Interviewer: A glutamate sits among valines and alanines on the strands of our target, an iron-sulfur cluster assembly protein from Caulobacteraceae.

The target sequence is: MVDRTAVLAALEAVIDPKSGKPLFEAGLVQGLVVAGDRAGFVIEVPAGETGLYAPVRDAAEAGLAGITGMGRVPGVLAGGGGSGRPT

The starting design, an 83-residue minibinder, is: SVDLKDYDIRMEEKGGRYNIYVYKDGEQIMAIFMRVKDGRALLIVNFFEEDRDVALELIKEIKKRFKGVKFEIKIVNLDEENQ

Predicted starting complex, target first:
Amino acid sequence: MVDRTAVLAALEAVIDPKSGKPLFEAGLVQGLVVAGDRAGFVIEVPAGETGLYAPVRDAAEAGLAGITGMGRVPGVLAGGGGSGRPT
Amino acid sequence: SVDLKDYDIRMEEKGGRYNIYVYKDGEQIMAIFMRVKDGRALLIVNFFEEDRDVALELIKEIKKRFKGVKFEIKIVNLDEENQ
Repeated sequence: MVDRTAVLAALEAVIDPKSGKPLFEAGLVQGLVVAGDRAGFVIEVPAGETGLYAPVRDAAEAGLAGITGMGRVPGVLAGGGGSGRPT
Repeated sequence: SVDLKDYDIRMEEKGGRYNIYVYKDGEQIMAIFMRVKDGRALLIVNFFEEDRDVALELIKEIKKRFKGVKFEIKIVNLDEENQ
């Protein structure tokens, strides 16, 4: 079972490029779920800025995936009024 | 069918942002993010496949509690997202 504290610590290593603060401190991380060896989260970003934050989401996913015992950790970008990622 | 009374559901609100945390038997199974502003809401439901019916029932309950709000709902299956 993955420790939720380790998840939070990994997210603190990921920096918001606009504010220079960790994503958690910048208030951008929402909807965090840690369920066994799986997790999921949302990064809330301003409308039209999902492109700027896609690498940030990828870094957060990579950081969480590096935790011992962790499986896949998909992150969702949430833009104000904008559409989601096309599939 | 799903009875939400079987789940411990906790909602935290800050500045028009809502995080809804769902637990069963003391273990977290889901978190839902909602942002409400100017009569509109973005609702992101990240669920694991085994909890799909819980996610769908929660969406119905949220819509009942936030009447008069226009919802944009993103339903994300976390077991399929990185395919």

How do they meet?

Designer: That glutamate, target E44, forms salt bridges with binder R17 and R35. The binder's strands lie against target V33, V42 and V76, and its loops reach target R38. Every structure and binding outcome here is a prediction from a modeled interface, not a measurement.

Interviewer: The first trial is L78H, at a binder loop leucine that rests against target G40 and P74. What happens?

Designer: The swap is predicted to impair binding. Histidine keeps those neighbors, but the binder shifts, and its N19 loses a hydrogen bond to the backbone of target G31. A flat, polar ring may fit here less well than leucine.

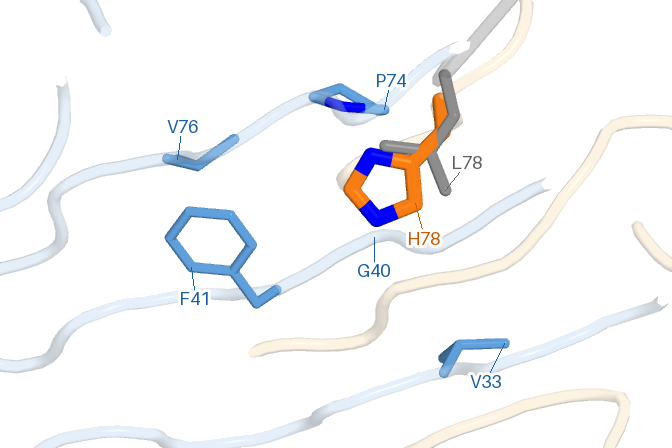
L78H is shown near target G40 and P74, with the old side chain gray, the new one orange and target residues blue. Only one of the repeated predictions is pictured each time, with dashes for its possible hydrogen bonds; some don't hold up in repeat predictions, and the text doesn't count them.

Interviewer: Binder Q28, on strand 3, touches target V33 and hydrogen-bonds to the backbone of target L32 and V34. What about Q28N?

Designer: It is predicted to be harmful. Asparagine still touches V33 but loses the hydrogen bonds, probably because it is one carbon too short to reach.

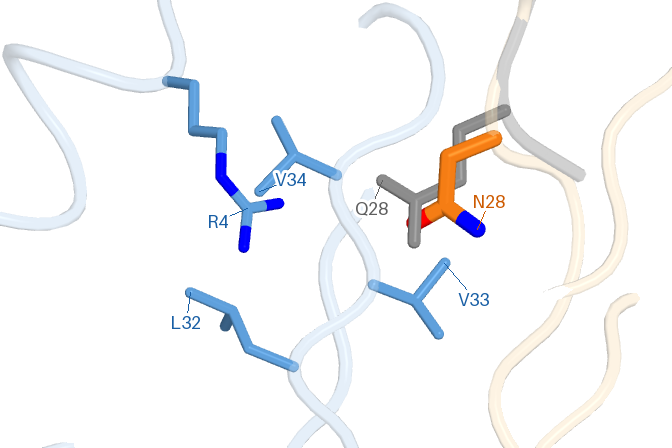
Q28N is shown beside target L32, V33 and V34.

Interviewer: On binder strand 2, N19 hydrogen-bonds to target Q30 and the backbone of target G31. How does N19Y fare?

Designer: This trial is predicted to impair binding. Tyrosine only grazes target G27 and Q30, the binder moves, and its E50 loses a salt bridge to target R38. The bulky ring seems unable to reproduce the small amide's bonding geometry.

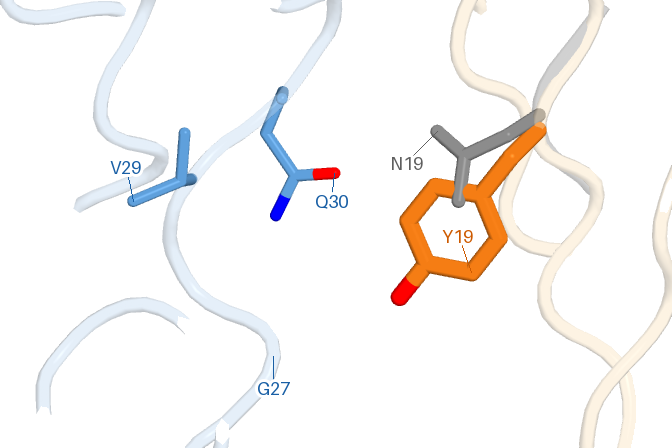
N19Y is shown near target G27 and Q30, with the old binder laid onto the new pose.

Interviewer: Q28E puts a charge on the glutamine that contacts target L32, V33 and V34. What follows?

Designer: It is predicted to improve binding, giving a new best design so far. Glutamate forms a salt bridge with R4 on a target helix, lies against V33 and V34, and keeps the hydrogen bond to V34's backbone. The binder shifts, bringing its N46 against target G31 and V42 while giving up its R17 salt bridge and N19 hydrogen bonds. The likely advantage is glutamine's reach combined with a charge that complements R4.

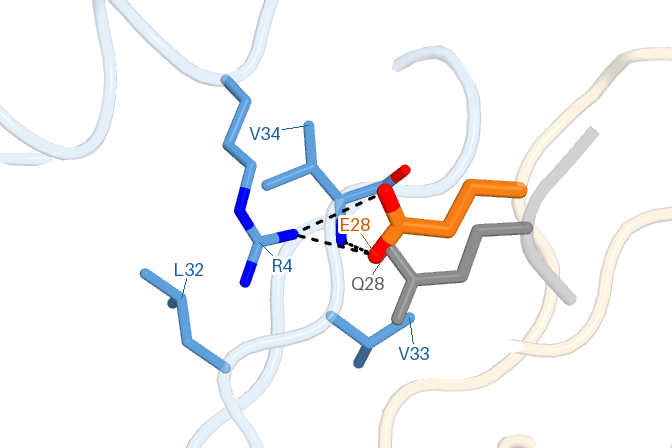
Q28E is shown with target R4, V33 and V34.

Interviewer: With E28 carried forward, binder A31 on strand 3 sits against target V33. What does A31S do?

Designer: Serine is predicted to be harmful, even though it keeps that contact and adds a hydrogen bond to the backbone of target L32. Perhaps the bond does not repay the cost of taking a hydroxyl out of water.

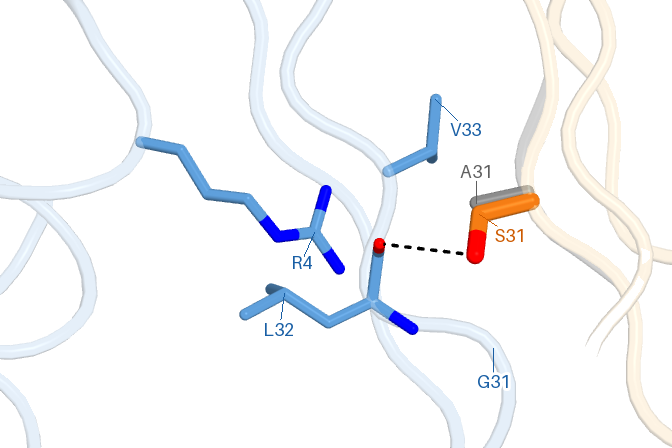
A31S is shown beside target G31, L32 and V33.

Interviewer: Its binder neighbor M30 only brushes target V33. And M30S?

Designer: That is predicted to impair binding severely. Serine brushes V33 too, while elsewhere binder N46 leaves target V42 and the binder's loops gain some packing. These contacts do not explain so large a loss. Methionine may support the binder's own fold.

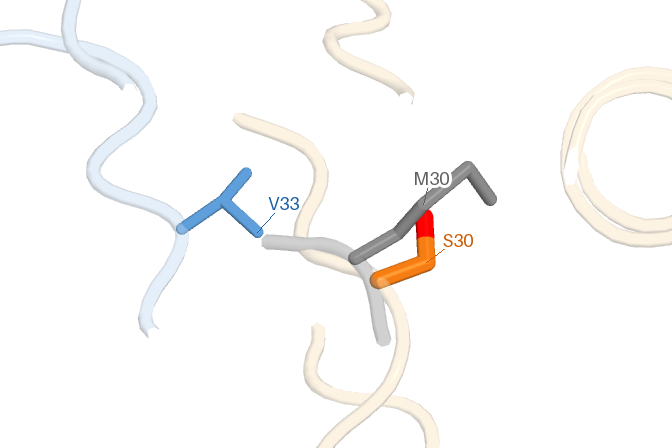
M30S is shown with target V33.

Interviewer: A31G removes the binder methyl group that meets target V33. What is the result?

Designer: The swap is predicted to be very harmful. Glycine hardly reaches target G31 or V33. The binder shifts, regaining its R17 and N19 bonds but losing packing at its E28 and N46. Alanine probably fills a small space and steadies the strand, which glycine would make more flexible.

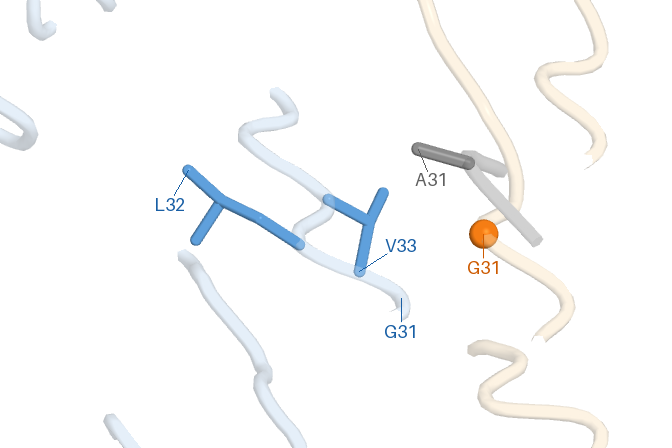
Binder A31G is shown against target G31, L32 and V33.

Interviewer: In the best design so far, binder F33 on strand 3 leans on target Q30. How about F33N?

Designer: It is predicted to impair binding greatly. Asparagine keeps Q30 and hydrogen-bonds to the backbone of target G31, but binder E28 and A31 both lose their packing against target V33. The aromatic ring may help seat the whole strand.

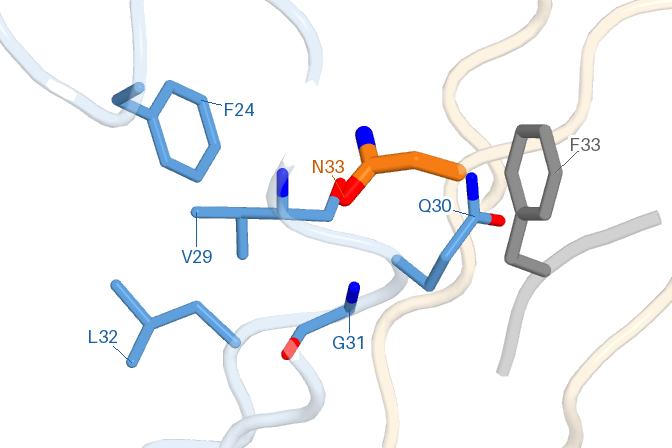
F33N is shown near target Q30, G31 and L32.

Interviewer: Farther along that strand, binder K37 has no lasting contact with the target. Does the charge reversal K37E matter?

Designer: It is predicted to be harmless, with no clear gain, and is not kept. Glutamate finds no steady partner either, which probably explains the indifference.

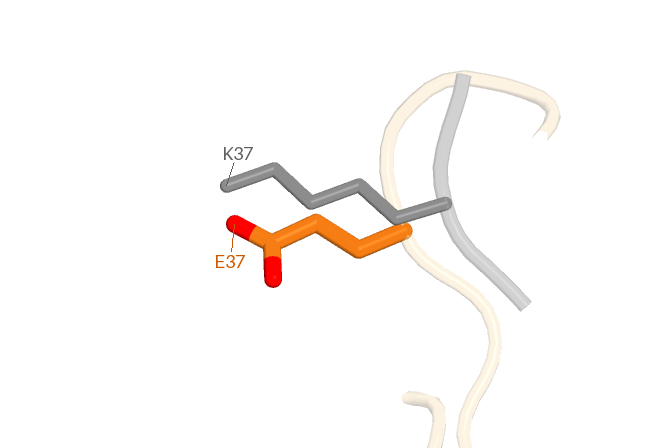
K37E is shown with no target residue close enough to draw.

Interviewer: Binder F48, in a loop, currently touches target R38 and P74. What comes of F48L?

Designer: Leucine is predicted to be helpful, and it joins E28 in the best design so far. It nestles against target A35 and R38, and the binder shifts. Binder R17 regains target E44 and binder N19 regains target Q30, while binder N46 leaves target G31 and V42. The smaller hydrophobic side chain may let the sheet settle more favorably.

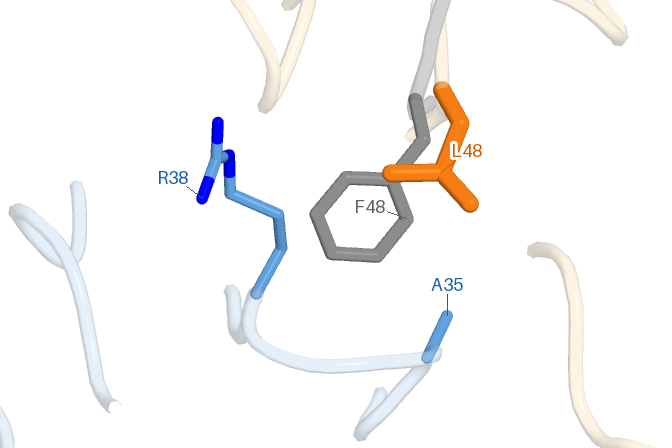
F48L is shown beside target A35 and R38, with the old binder laid onto the new pose.

Interviewer: On this new background, binder K37 still lacks a steady target partner. What does K37E do here?

Designer: It is predicted to leave binding about the same, so lysine stays. Glutamate now hydrogen-bonds to the backbone of target S83, but a bond to that glycine-rich, probably mobile tail may be worth little.

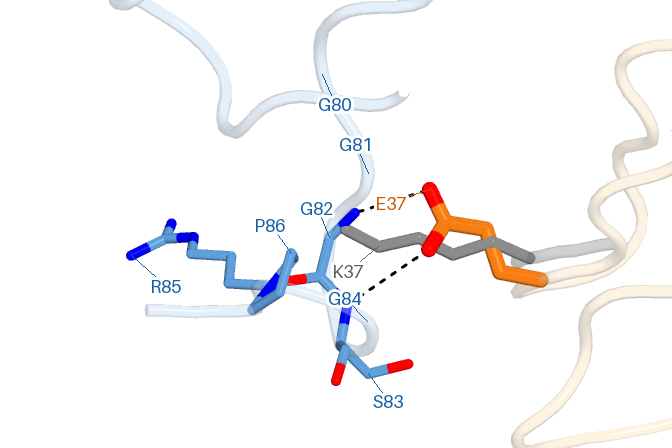
K37E is shown near target G82, S83 and G84.

Interviewer: Binder K74, on strand 5, lies against target V76. And K74R?

Designer: This swap is predicted to be harmless but no real advance, and it is not carried forward. Arginine exchanges that packing for a hydrogen bond to the backbone of target L77, apparently an even trade.

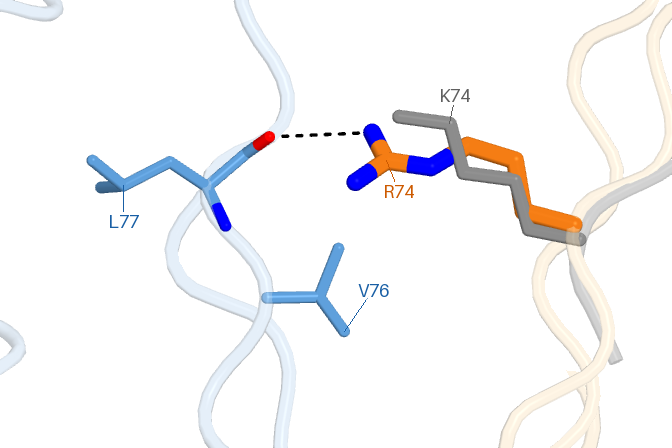
K74R is shown with target V76 and L77.

Interviewer: Binder R35, on strand 3, has a salt bridge to target E44 and a hydrogen bond to the backbone of target G79. What happens with R35F?

Designer: It is predicted to be very harmful. No reliable bound arrangement emerges, so the new contacts are unknown. Phenylalanine offers neither a positive charge nor a side-chain hydrogen bond donor, which likely makes it a poor partner for E44.

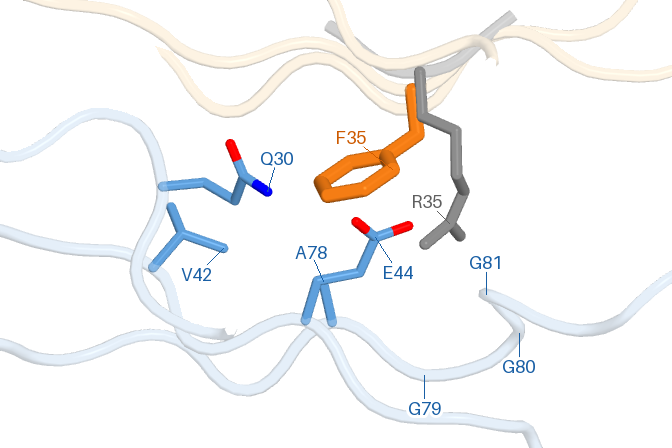
R35F is shown near target E44 and G79, with the variant laid onto the earlier design's pose.

Interviewer: Binder E28 pairs with target R4, touches target V33 and V34, and bonds to V34's backbone. How does E28V compare?

Designer: Valine is predicted to impair binding. It merely skims target V33, V34 and A35. Although valine generally suits strands, it seems to lack the reach and polar tip this position uses.

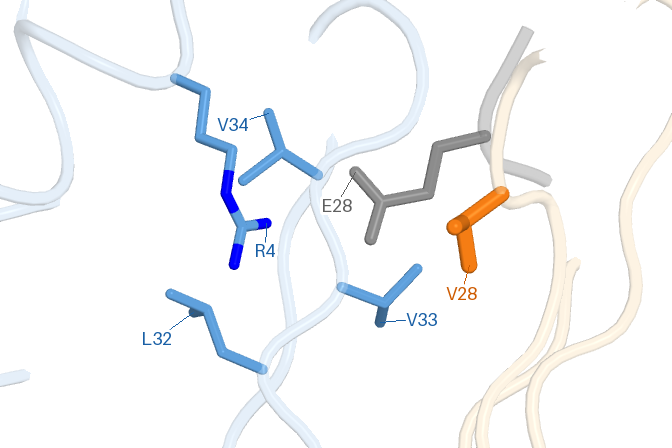
E28V is shown beside target R4, V33 and V34.

Interviewer: And E28M, replacing that same partner of target R4, V33 and V34 with a long, uncharged side chain?

Designer: That trial is predicted to impair binding sharply. Methionine turns to target L8, and only its backbone hydrogen-bonds to R4. The binder moves so that its E27 takes over the R4 salt bridge, while its R17 and N19 lose target E44 and Q30. Length alone appears insufficient without an end that can pair with R4 or the target backbone.

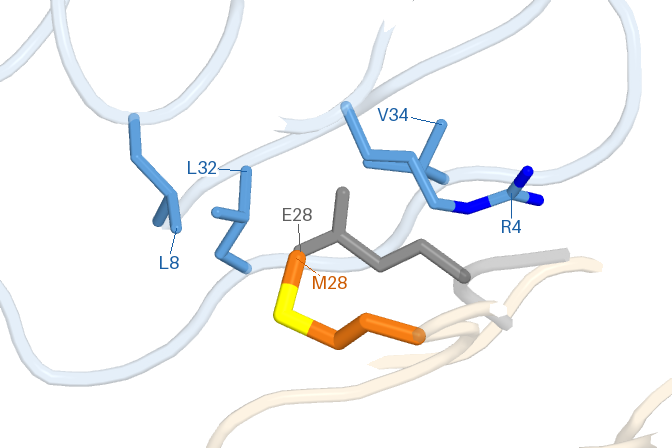
E28M is shown with target R4, L8 and V34, with the old binder laid onto the new pose.

Interviewer: Binder F33 now spans target Q30, V42 and E44. What about F33D?

Designer: Aspartate is predicted to be highly harmful, and the binder cannot be placed with confidence. As with asparagine, losing the broad ring probably removes important packing, and a negative charge near E44 may add repulsion.

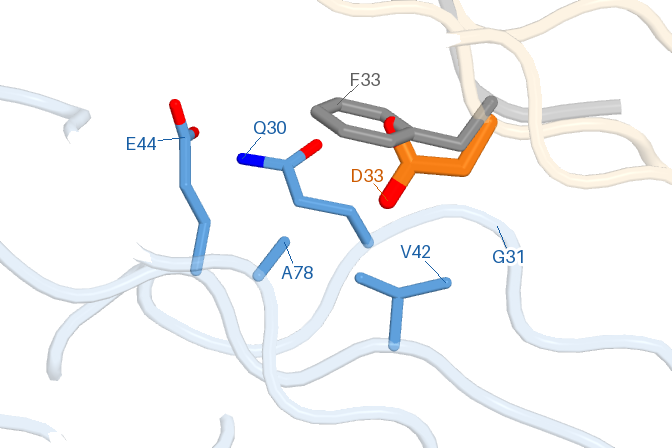
F33D is shown near target Q30, V42 and E44, with the variant laid onto the earlier design's pose.

Interviewer: Which design is best overall?

Designer: The one carrying Q28E and F48L. Together they are predicted to improve binding greatly over the start, and the interface is modeled with confidence.

Its sequence is: SVDLKDYDIRMEEKGGRYNIYVYKDGEEIMAIFMRVKDGRALLIVNFLEEDRDVALELIKEIKKRFKGVKFEIKIVNLDEENQ

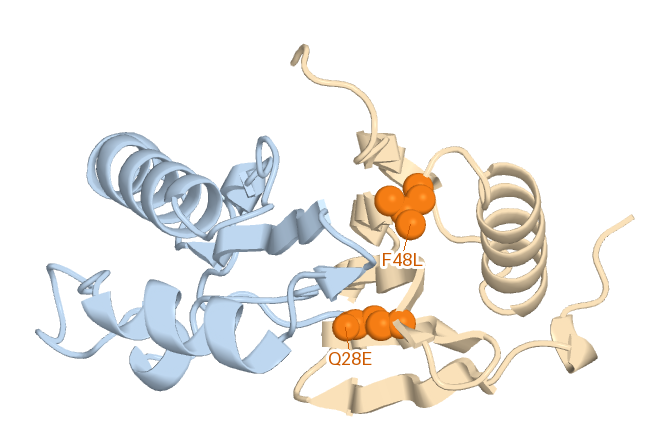
The whole final complex is shown with the target pale blue, the binder pale orange and the changed side chains, E28 and L48, as orange spheres.

Interviewer: So what does this target want from a binder?

Designer: The predictions favor an interface carried largely by binder strand 3. They prefer glutamate at 28 to reach target R4 and the backbone of target V34, alanine at 31 against target V33, phenylalanine at 33 across target Q30 and V42, and arginine at 35 facing target E44. Around that strand, they favor a small amide at binder 19 and leucine over the rings tried at loop positions 48 and 78. Methionine at binder 30 is also favored, though it has little target contact, while binder 37 and 74 tolerate the swaps tried.

They argue against shortening or neutralizing binder 28, putting serine or glycine at 31, placing small polar residues at 30 or 33, and trading the charge at 35 for a ring. An added hydrogen bond is not enough by itself: at binder 31 and 33, keeping the nonpolar side chain is predicted to serve binding better.